# Side-chain edits at the interface of a nanobody and a DUF1651 protein

The target was a DUF1651 domain-containing protein from a strain of Synechococcus.

Target sequence: MQDRSDRAADASLHPHGGEGWLVNGEQELIVQFRPLGAAPQTQWVELRTFRWVRPHPPVPQSQRRMLRSSAIDAWQHMLKVGWRRCAAPVR

Starting nanobody, numbered sequentially rather than by an antibody scheme: EVQLLESGGGLVQAGDSLRLSCAASGRTSTILTMGWFRQAPGKEREFVAAINLIKDSTYYADSVKGRFTISRDNAKNTVYLQMNSLKPEDTAIYYCAADLIAFDLSDFTPSNVNYWGQGTQVTVSS

Backbone model:
Amino acid sequence: MQDRSDRAADASLHPHGGEGWLVNGEQELIVQFRPLGAAPQTQWVELRTFRWVRPHPPVPQSQRRMLRSSAIDAWQHMLKVGWRRCAAPVR
Amino acid sequence: EVQLLESGGGLVQAGDSLRLSCAASGRTSTILTMGWFRQAPGKEREFVAAINLIKDSTYYADSVKGRFTISRDNAKNTVYLQMNSLKPEDTAIYYCAADLIAFDLSDFTPSNVNYWGQGTQVTVSS
Repeated sequence: MQDRSDRAADASLHPHGGEGWLVNGEQELIVQFRPLGAAPQTQWVELRTFRWVRPHPPVPQSQRRMLRSSAIDAWQHMLKVGWRRCAAPVR
Repeated sequence: EVQLLESGGGLVQAGDSLRLSCAASGRTSTILTMGWFRQAPGKEREFVAAINLIKDSTYYADSVKGRFTISRDNAKNTVYLQMNSLKPEDTAIYYCAADLIAFDLSDFTPSNVNYWGQGTQVTVSS
């Protein structure tokens, strides 16, 4: 059973993107968009980039921070250029 | 991976023009932003110009506005920096940079860039 707090956070942060995971198999990359802080109005989003060559688990490559508005723009355009939303990778 | 190959640097005189090229190869289809940084001796690497490859919007450092123009070819794998009215203070190593994620200027920084070229020297004599 999914925790209610997880669902509420997802709904408040996901309508336009900018939180969650995007994968691009051709680039062998997966990126986590992770808001920094507990408040719904967080200004900063951390992006964690991993190299992911199945069947191996993702390997961290880099991380960076960007403003929430920039993260949403990047997310939306990454979808347009071949990235897909995915669940968090399982180890 | 992505590889960046710069060309077009050289020695010129103040007032001259020079055009730098940066060819991207490898897995280039997901590059969102490309641009140029420069580093003069004893100084930190500084932003020069960038182009968002999705929106075709361009951004420039104040010190180069009106003199430099960033553009790209129709194939979207080569970016150019046209440098007009060159000044001695433009002397630097110019680095091509590419980022898979940066969408706005605030995100296109030396610490955030995913890929760098080797650099090309531009020297402007007075």

All structures and binding outcomes here are predictions, with no experimental measurements behind them.

## The CDR3 edge near target Asp73, with edits in CDR1

In round 1, the binder edit p.Asp104Tyr was computed against the starting design and came out positive for binding. In CDR3, Asp104 had hydrogen-bonded to target Ser70, but held its negative charge close to target Asp73. Tyrosine lay against both residues and hydrogen-bonded to Asp73, probably replacing repulsion with attraction. Although binder Thr30 and Phe103 lost their packing against target Gln27 and Ala74, respectively, the variant became the current lead.

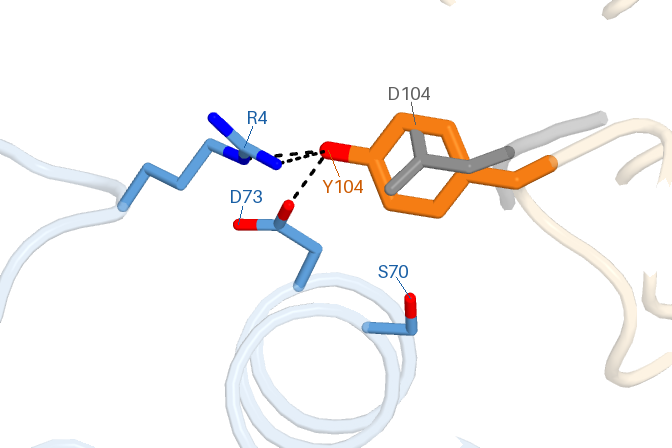
The p.Asp104Tyr edit beside target Arg4, Ser70 and Asp73, with the old side chain gray, the new one orange and target residues blue. These views use one predicted model apiece and draw its polar contacts as dashes; the text counts only contacts that most of the models share.

Round 2 paired p.Ser29Tyr with p.Asp107Val, and the predicted effect on binding was strongly negative. In the current lead, CDR1 Ser29 grazed target Glu26 and Val81, while CDR3 Asp107 rested on target Met66. The variant could not be placed reliably on the target, and neither edit could be blamed alone.

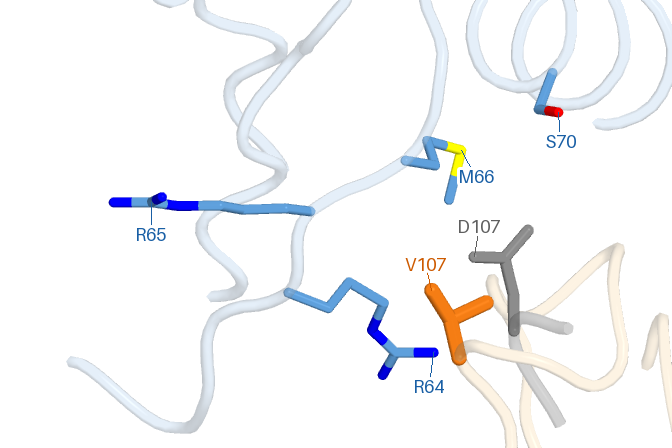
The p.Asp107Val edit near target Arg64, Arg65, Met66 and Ser70.

Adding p.Tyr104Gln in round 3 was expected to weaken binding. No dependable complex emerged, but since glutamine can also form hydrogen bonds, the loss suggested that the tyrosine ring's fit against target Ser70 and Asp73 mattered.

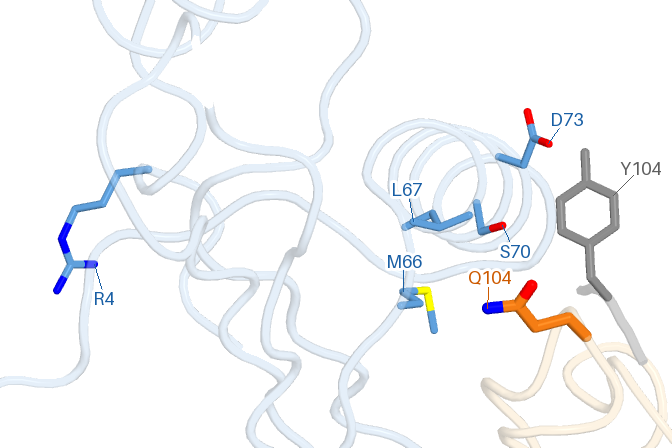
The p.Tyr104Gln edit near target Met66, Ser70 and Asp73.

The round 4 variant, p.Leu32Ile with p.Tyr104Thr, was compared with the current lead, and its predicted binding was judged worse. Its position on the target was uncertain. Threonine may have been too short to replace tyrosine, or isoleucine may have disturbed the contact of CDR1 Leu32 with target Val81.

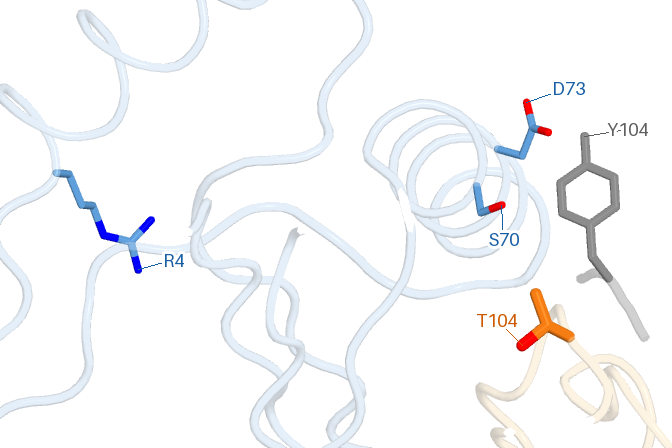
The p.Tyr104Thr edit beside target Arg4, Ser70 and Asp73.

When p.Ser29Pro and p.Asp107Glu were made in round 5, modelled binding went down. Proline restricts the backbone, while glutamate kept the charge but lengthened the side chain that had met target Met66. Without a trustworthy structure, the cause remained open.

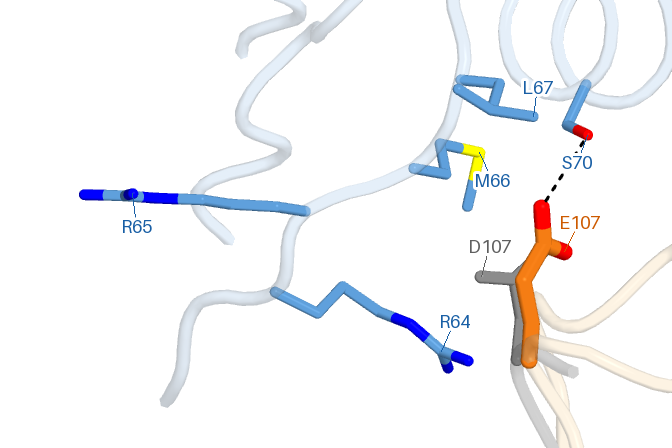
The p.Asp107Glu edit near target Arg64, Met66 and Ser70.

## The surfaces around target Gln27, Val81 and Arg64

The computed verdict on p.Leu100Val in round 6 was reduced binding. CDR3 Leu100 had leaned on target Gln27. The shorter valine perhaps could not reach it, although the variant's placement was too uncertain to tell.

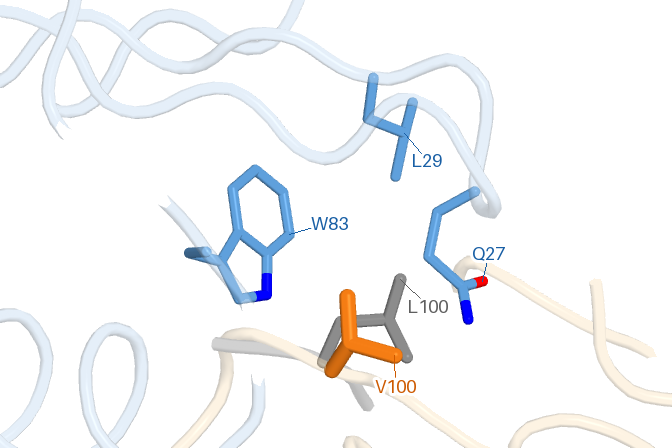
The p.Leu100Val edit beside target Gln27, Leu29 and Trp83.

Round 7 set p.Ser29Arg with p.Thr30Ser against the current lead, and the prediction was positive for binding. Binder Arg29 settled against target Val81, which serine had only brushed. Binder Thr30 had touched Val81 and hydrogen-bonded to target Gln27, whereas Ser30 bonded to target Asn24 and the Val81 backbone. These contacts apparently outweighed the loss of packing between binder Arg27 and target Gln27. Both edits were carried forward, their separate contributions unknown.

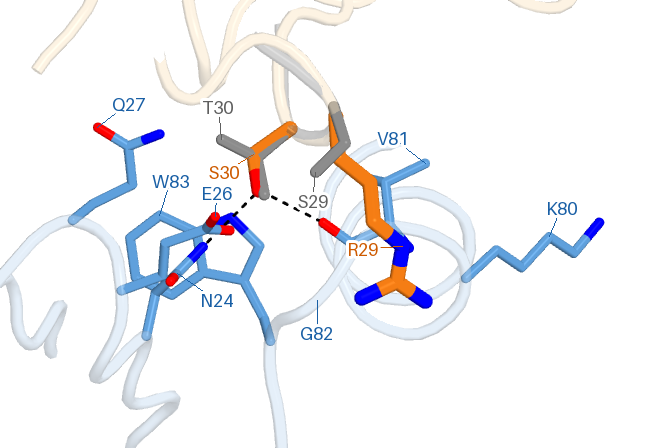
The p.Ser29Arg and p.Thr30Ser edits near target Asn24, Gln27, Lys80 and Val81.

In round 8, the modelled effect of p.Ile101Thr on binding was negative. CDR3 Ile101 had nestled against target Leu47, Arg64 and Met78. Threonine kept the Leu47 and Met78 contacts and hydrogen-bonded to Arg64, and CDR1 gained some packing. These gains seemingly did not repay putting a smaller, polar side chain in a largely hydrophobic site.

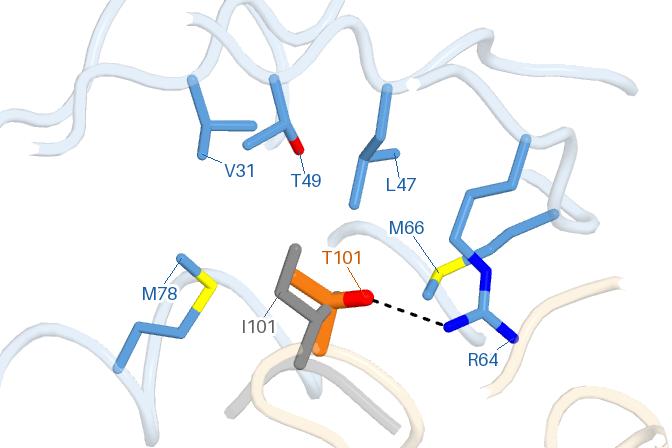
The p.Ile101Thr edit among target Val31, Leu47, Arg64 and Met78.

Introducing p.Arg27Gly and p.Ser30Thr in round 9 was predicted to make binding weaker. Glycine preserved the backbone hydrogen bond to target Gln27 but gave up contact with target Glu26. Threonine touched Gln27 and lacked serine's bonds to target Asn24 and Val81. Either loss could have been responsible.

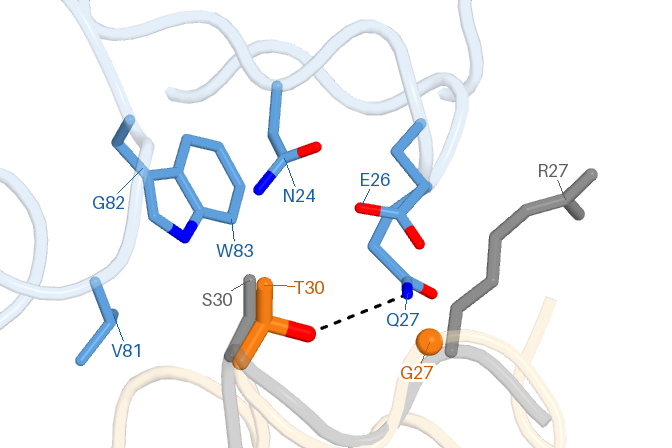
The p.Arg27Gly and p.Ser30Thr edits near target Asn24, Glu26, Gln27 and Val81.

In round 10, p.Ser30Val was weighed against the current lead, and its computed binding was judged far worse. No reliable arrangement was found. Valine lacks the hydroxyl needed for side-chain bonds to target Asn24 and the Val81 backbone, and its branching, shared with threonine, may also have fitted poorly.

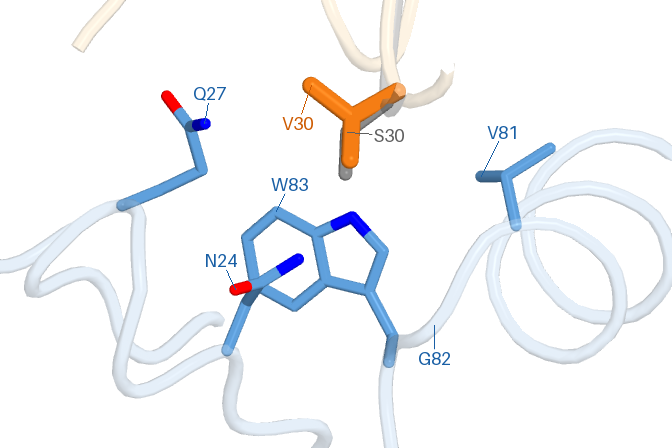
The p.Ser30Val edit beside target Asn24, Val81 and Trp83.

With p.Leu32Ile and p.Asp99Asn in round 11, predicted binding fell sharply. The complex was unresolved, but neutral asparagine could not retain the salt bridge from CDR3 Asp99 to target Arg64. That was a plausible cause, though inseparable from reshaping binder Leu32 beside target Val81.

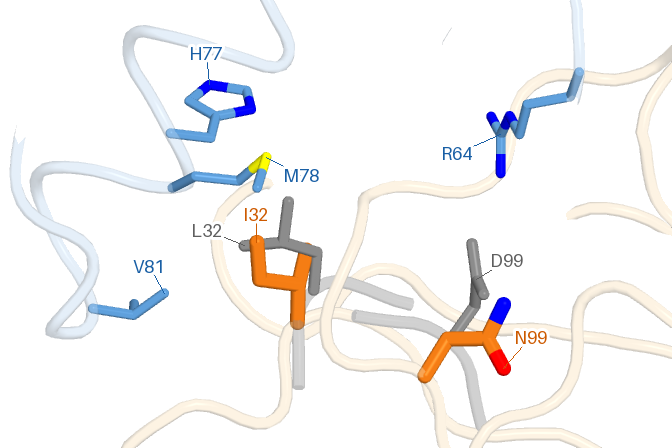
The p.Leu32Ile and p.Asp99Asn edits with target Arg64, His77, Met78 and Val81.

## The target helix at His77 and strand at Arg64

For p.Phe103Leu in round 12, the predicted verdict was improved binding. CDR3 Phe103 had rested on target His77, and leucine kept that contact while also meeting target Asp73. The smaller, more flexible side chain may have suited the helix surface better, and it entered the current lead.

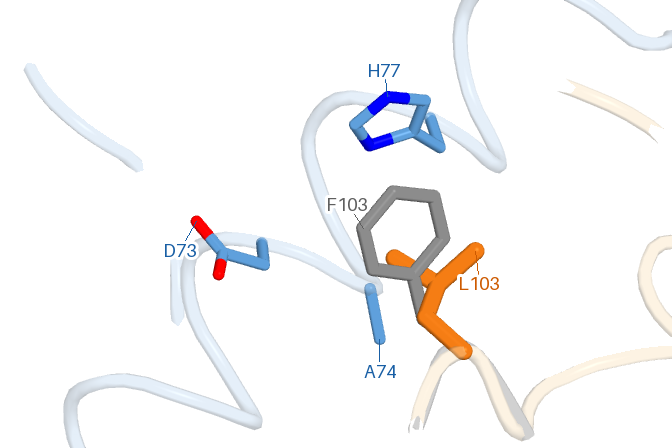
The p.Phe103Leu edit beside target Asp73, Ala74 and His77.

Computed against this lead, p.Asp107Leu in round 13 was strongly negative for binding. Leucine still touched target Met66 and added packing and a backbone hydrogen bond to target Arg64. Binder Ile101 exchanged target Leu47 for Val31, and binder Leu103 reached target Ala74. These contacts did not explain so large a loss. Aspartate's charge and short length may both have mattered, since variants bearing valine or glutamate, albeit with second edits, had also fared worse.

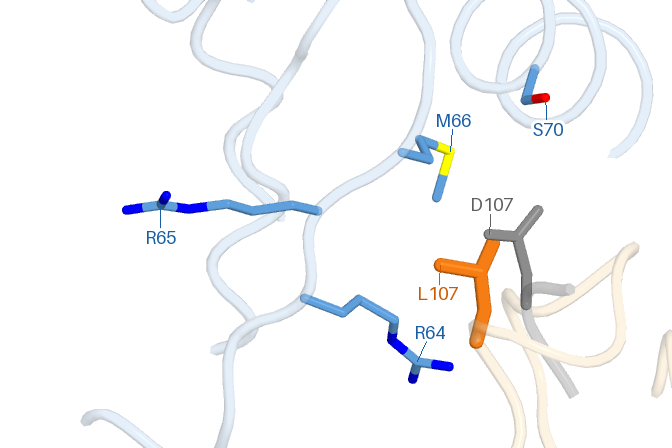
The p.Asp107Leu edit near target Arg64, Arg65, Met66 and Ser70.

Round 14 combined p.Leu103Ile and p.Asn112Met in CDR3, and the expected effect on binding was positive. Ile103 made no persistent target contact, while Met112 stayed against target Arg64 without asparagine's backbone hydrogen bond. Elsewhere, binder Arg29 gained a hydrogen bond to the target Lys80 backbone, and binder Leu100 and Ile101 reached target Leu29 and Val31, respectively. Binder Arg27 lost its bond to target Gln27, and binder Asp107 left target Met66. The benefit may therefore have come from a resettling of the loops that could be credited to neither edit alone. Both were retained.

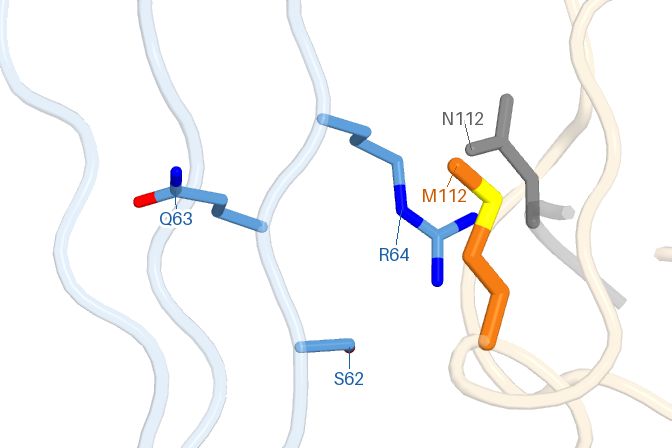
The p.Asn112Met edit beside target Ser62, Gln63 and Arg64.

## CDR2 and the flanking CDR3 contacts

Adding p.Lys55Glu in round 15 was expected to make binding much weaker. CDR2 Lys55 had formed a salt bridge with target Asp73. The variant had no convincing placement, but the reversal presumably set like charges together, as binder Asp104 once had.

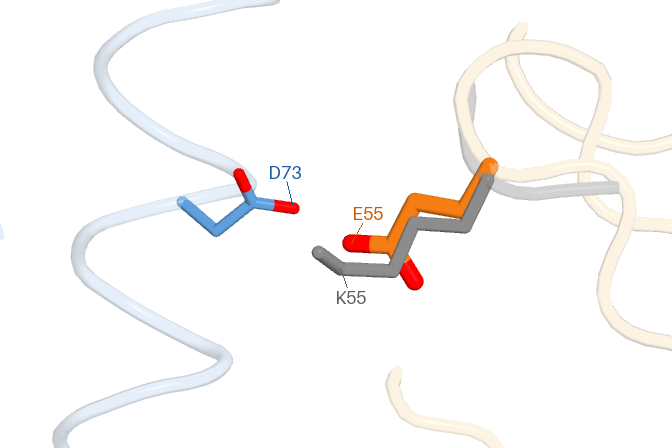
The p.Lys55Glu edit near target Asp73, with the variant laid onto the earlier design's pose.

In round 16, p.Leu105Trp was compared with the current lead, and its modelled binding was judged far worse. CDR3 Leu105 had lain against target Trp44, whereas tryptophan found no lasting partner. Binder Ile103 gained helix contacts and binder Arg27 recovered its backbone bond, but binder Arg29, Leu100 and Tyr104 lost contacts with target Lys80, Leu29 and Met66, respectively. The bulky ring may have shifted the whole interface.

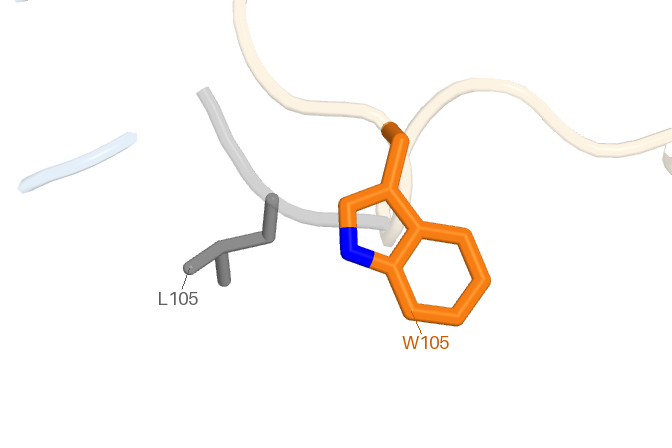
The p.Leu105Trp edit, with the old binder laid onto the new pose and no target residue close enough to draw.

When p.Asp99Val and p.Ser111His were made in round 17, computed binding dropped steeply. Valine removed the charge that paired with target Arg64, while CDR3 Ser111 had only skimmed target Gln61 and Ser62. The lost salt bridge seemed the likelier cause, but the geometry was uncertain and Asp99 was never edited alone.

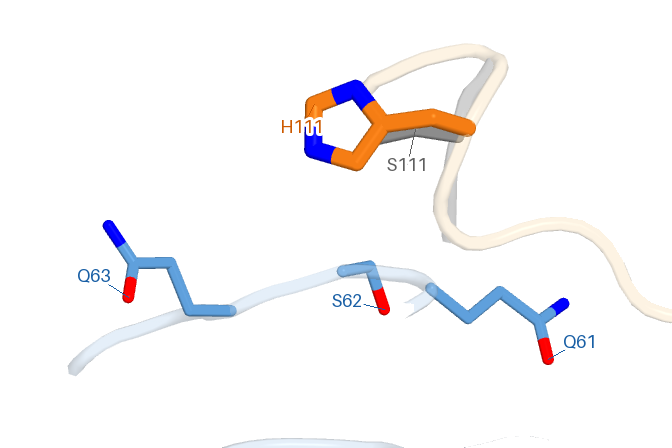
The p.Ser111His edit near target Gln61, Ser62 and Gln63, with the variant laid onto the earlier design's pose.

## The interface as a whole

The best design was that of round 14, which differed from the start by p.Ser29Arg, p.Thr30Ser, p.Phe103Ile, p.Asp104Tyr and p.Asn112Met. Its predicted binding was far better than the starting nanobody's, and its interface was modelled with confidence.

Final sequence: EVQLLESGGGLVQAGDSLRLSCAASGRTRSILTMGWFRQAPGKEREFVAAINLIKDSTYYADSVKGRFTISRDNAKNTVYLQMNSLKPEDTAIYYCAADLIAIYLSDFTPSMVNYWGQGTQVTVSS

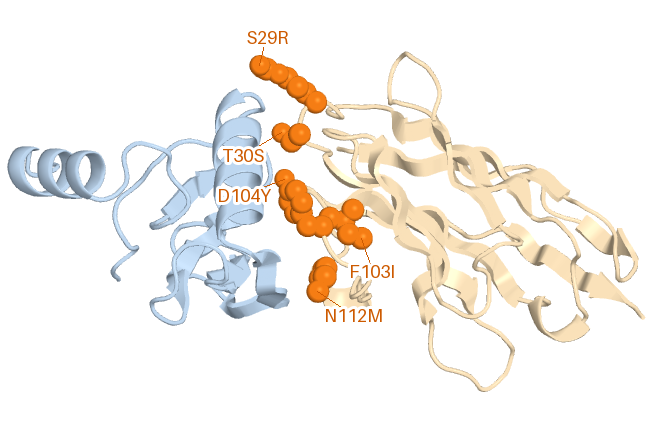
The whole final complex, with the target pale blue, the binder pale orange and side chains that differ from the start as orange spheres.

The predictions favored a hydrophobic CDR3 center, with binder Leu100 against target Gln27, Leu29 and Trp83, binder Ile101 among target Val31, Leu47, Arg64 and Met78, and binder Leu105 on target Trp44. Around it they favored complementary partners for the target's charges: an acid at binder position 99 for Arg64, and a base at 55 plus a hydrogen-bonding aromatic ring at 104 for Asp73. In CDR1, the preferred pair was a small hydroxyl-bearing residue at 30, facing target Asn24 and Val81, and arginine at 29, reaching the target Lys80 backbone. Binder position 103 did not need an aromatic ring, and methionine at 112 was supported only alongside Ile103.

The predictions disfavored negative charge near target Asp73 and, in the binder, a shorter side chain at 100, a polar one at 101, valine at 30 and tryptophan at 105. They also argued against replacing binder Asp107, despite its lack of a final contact. Added contacts alone were a poor guide to predicted binding, since several variants gained them and still fared worse.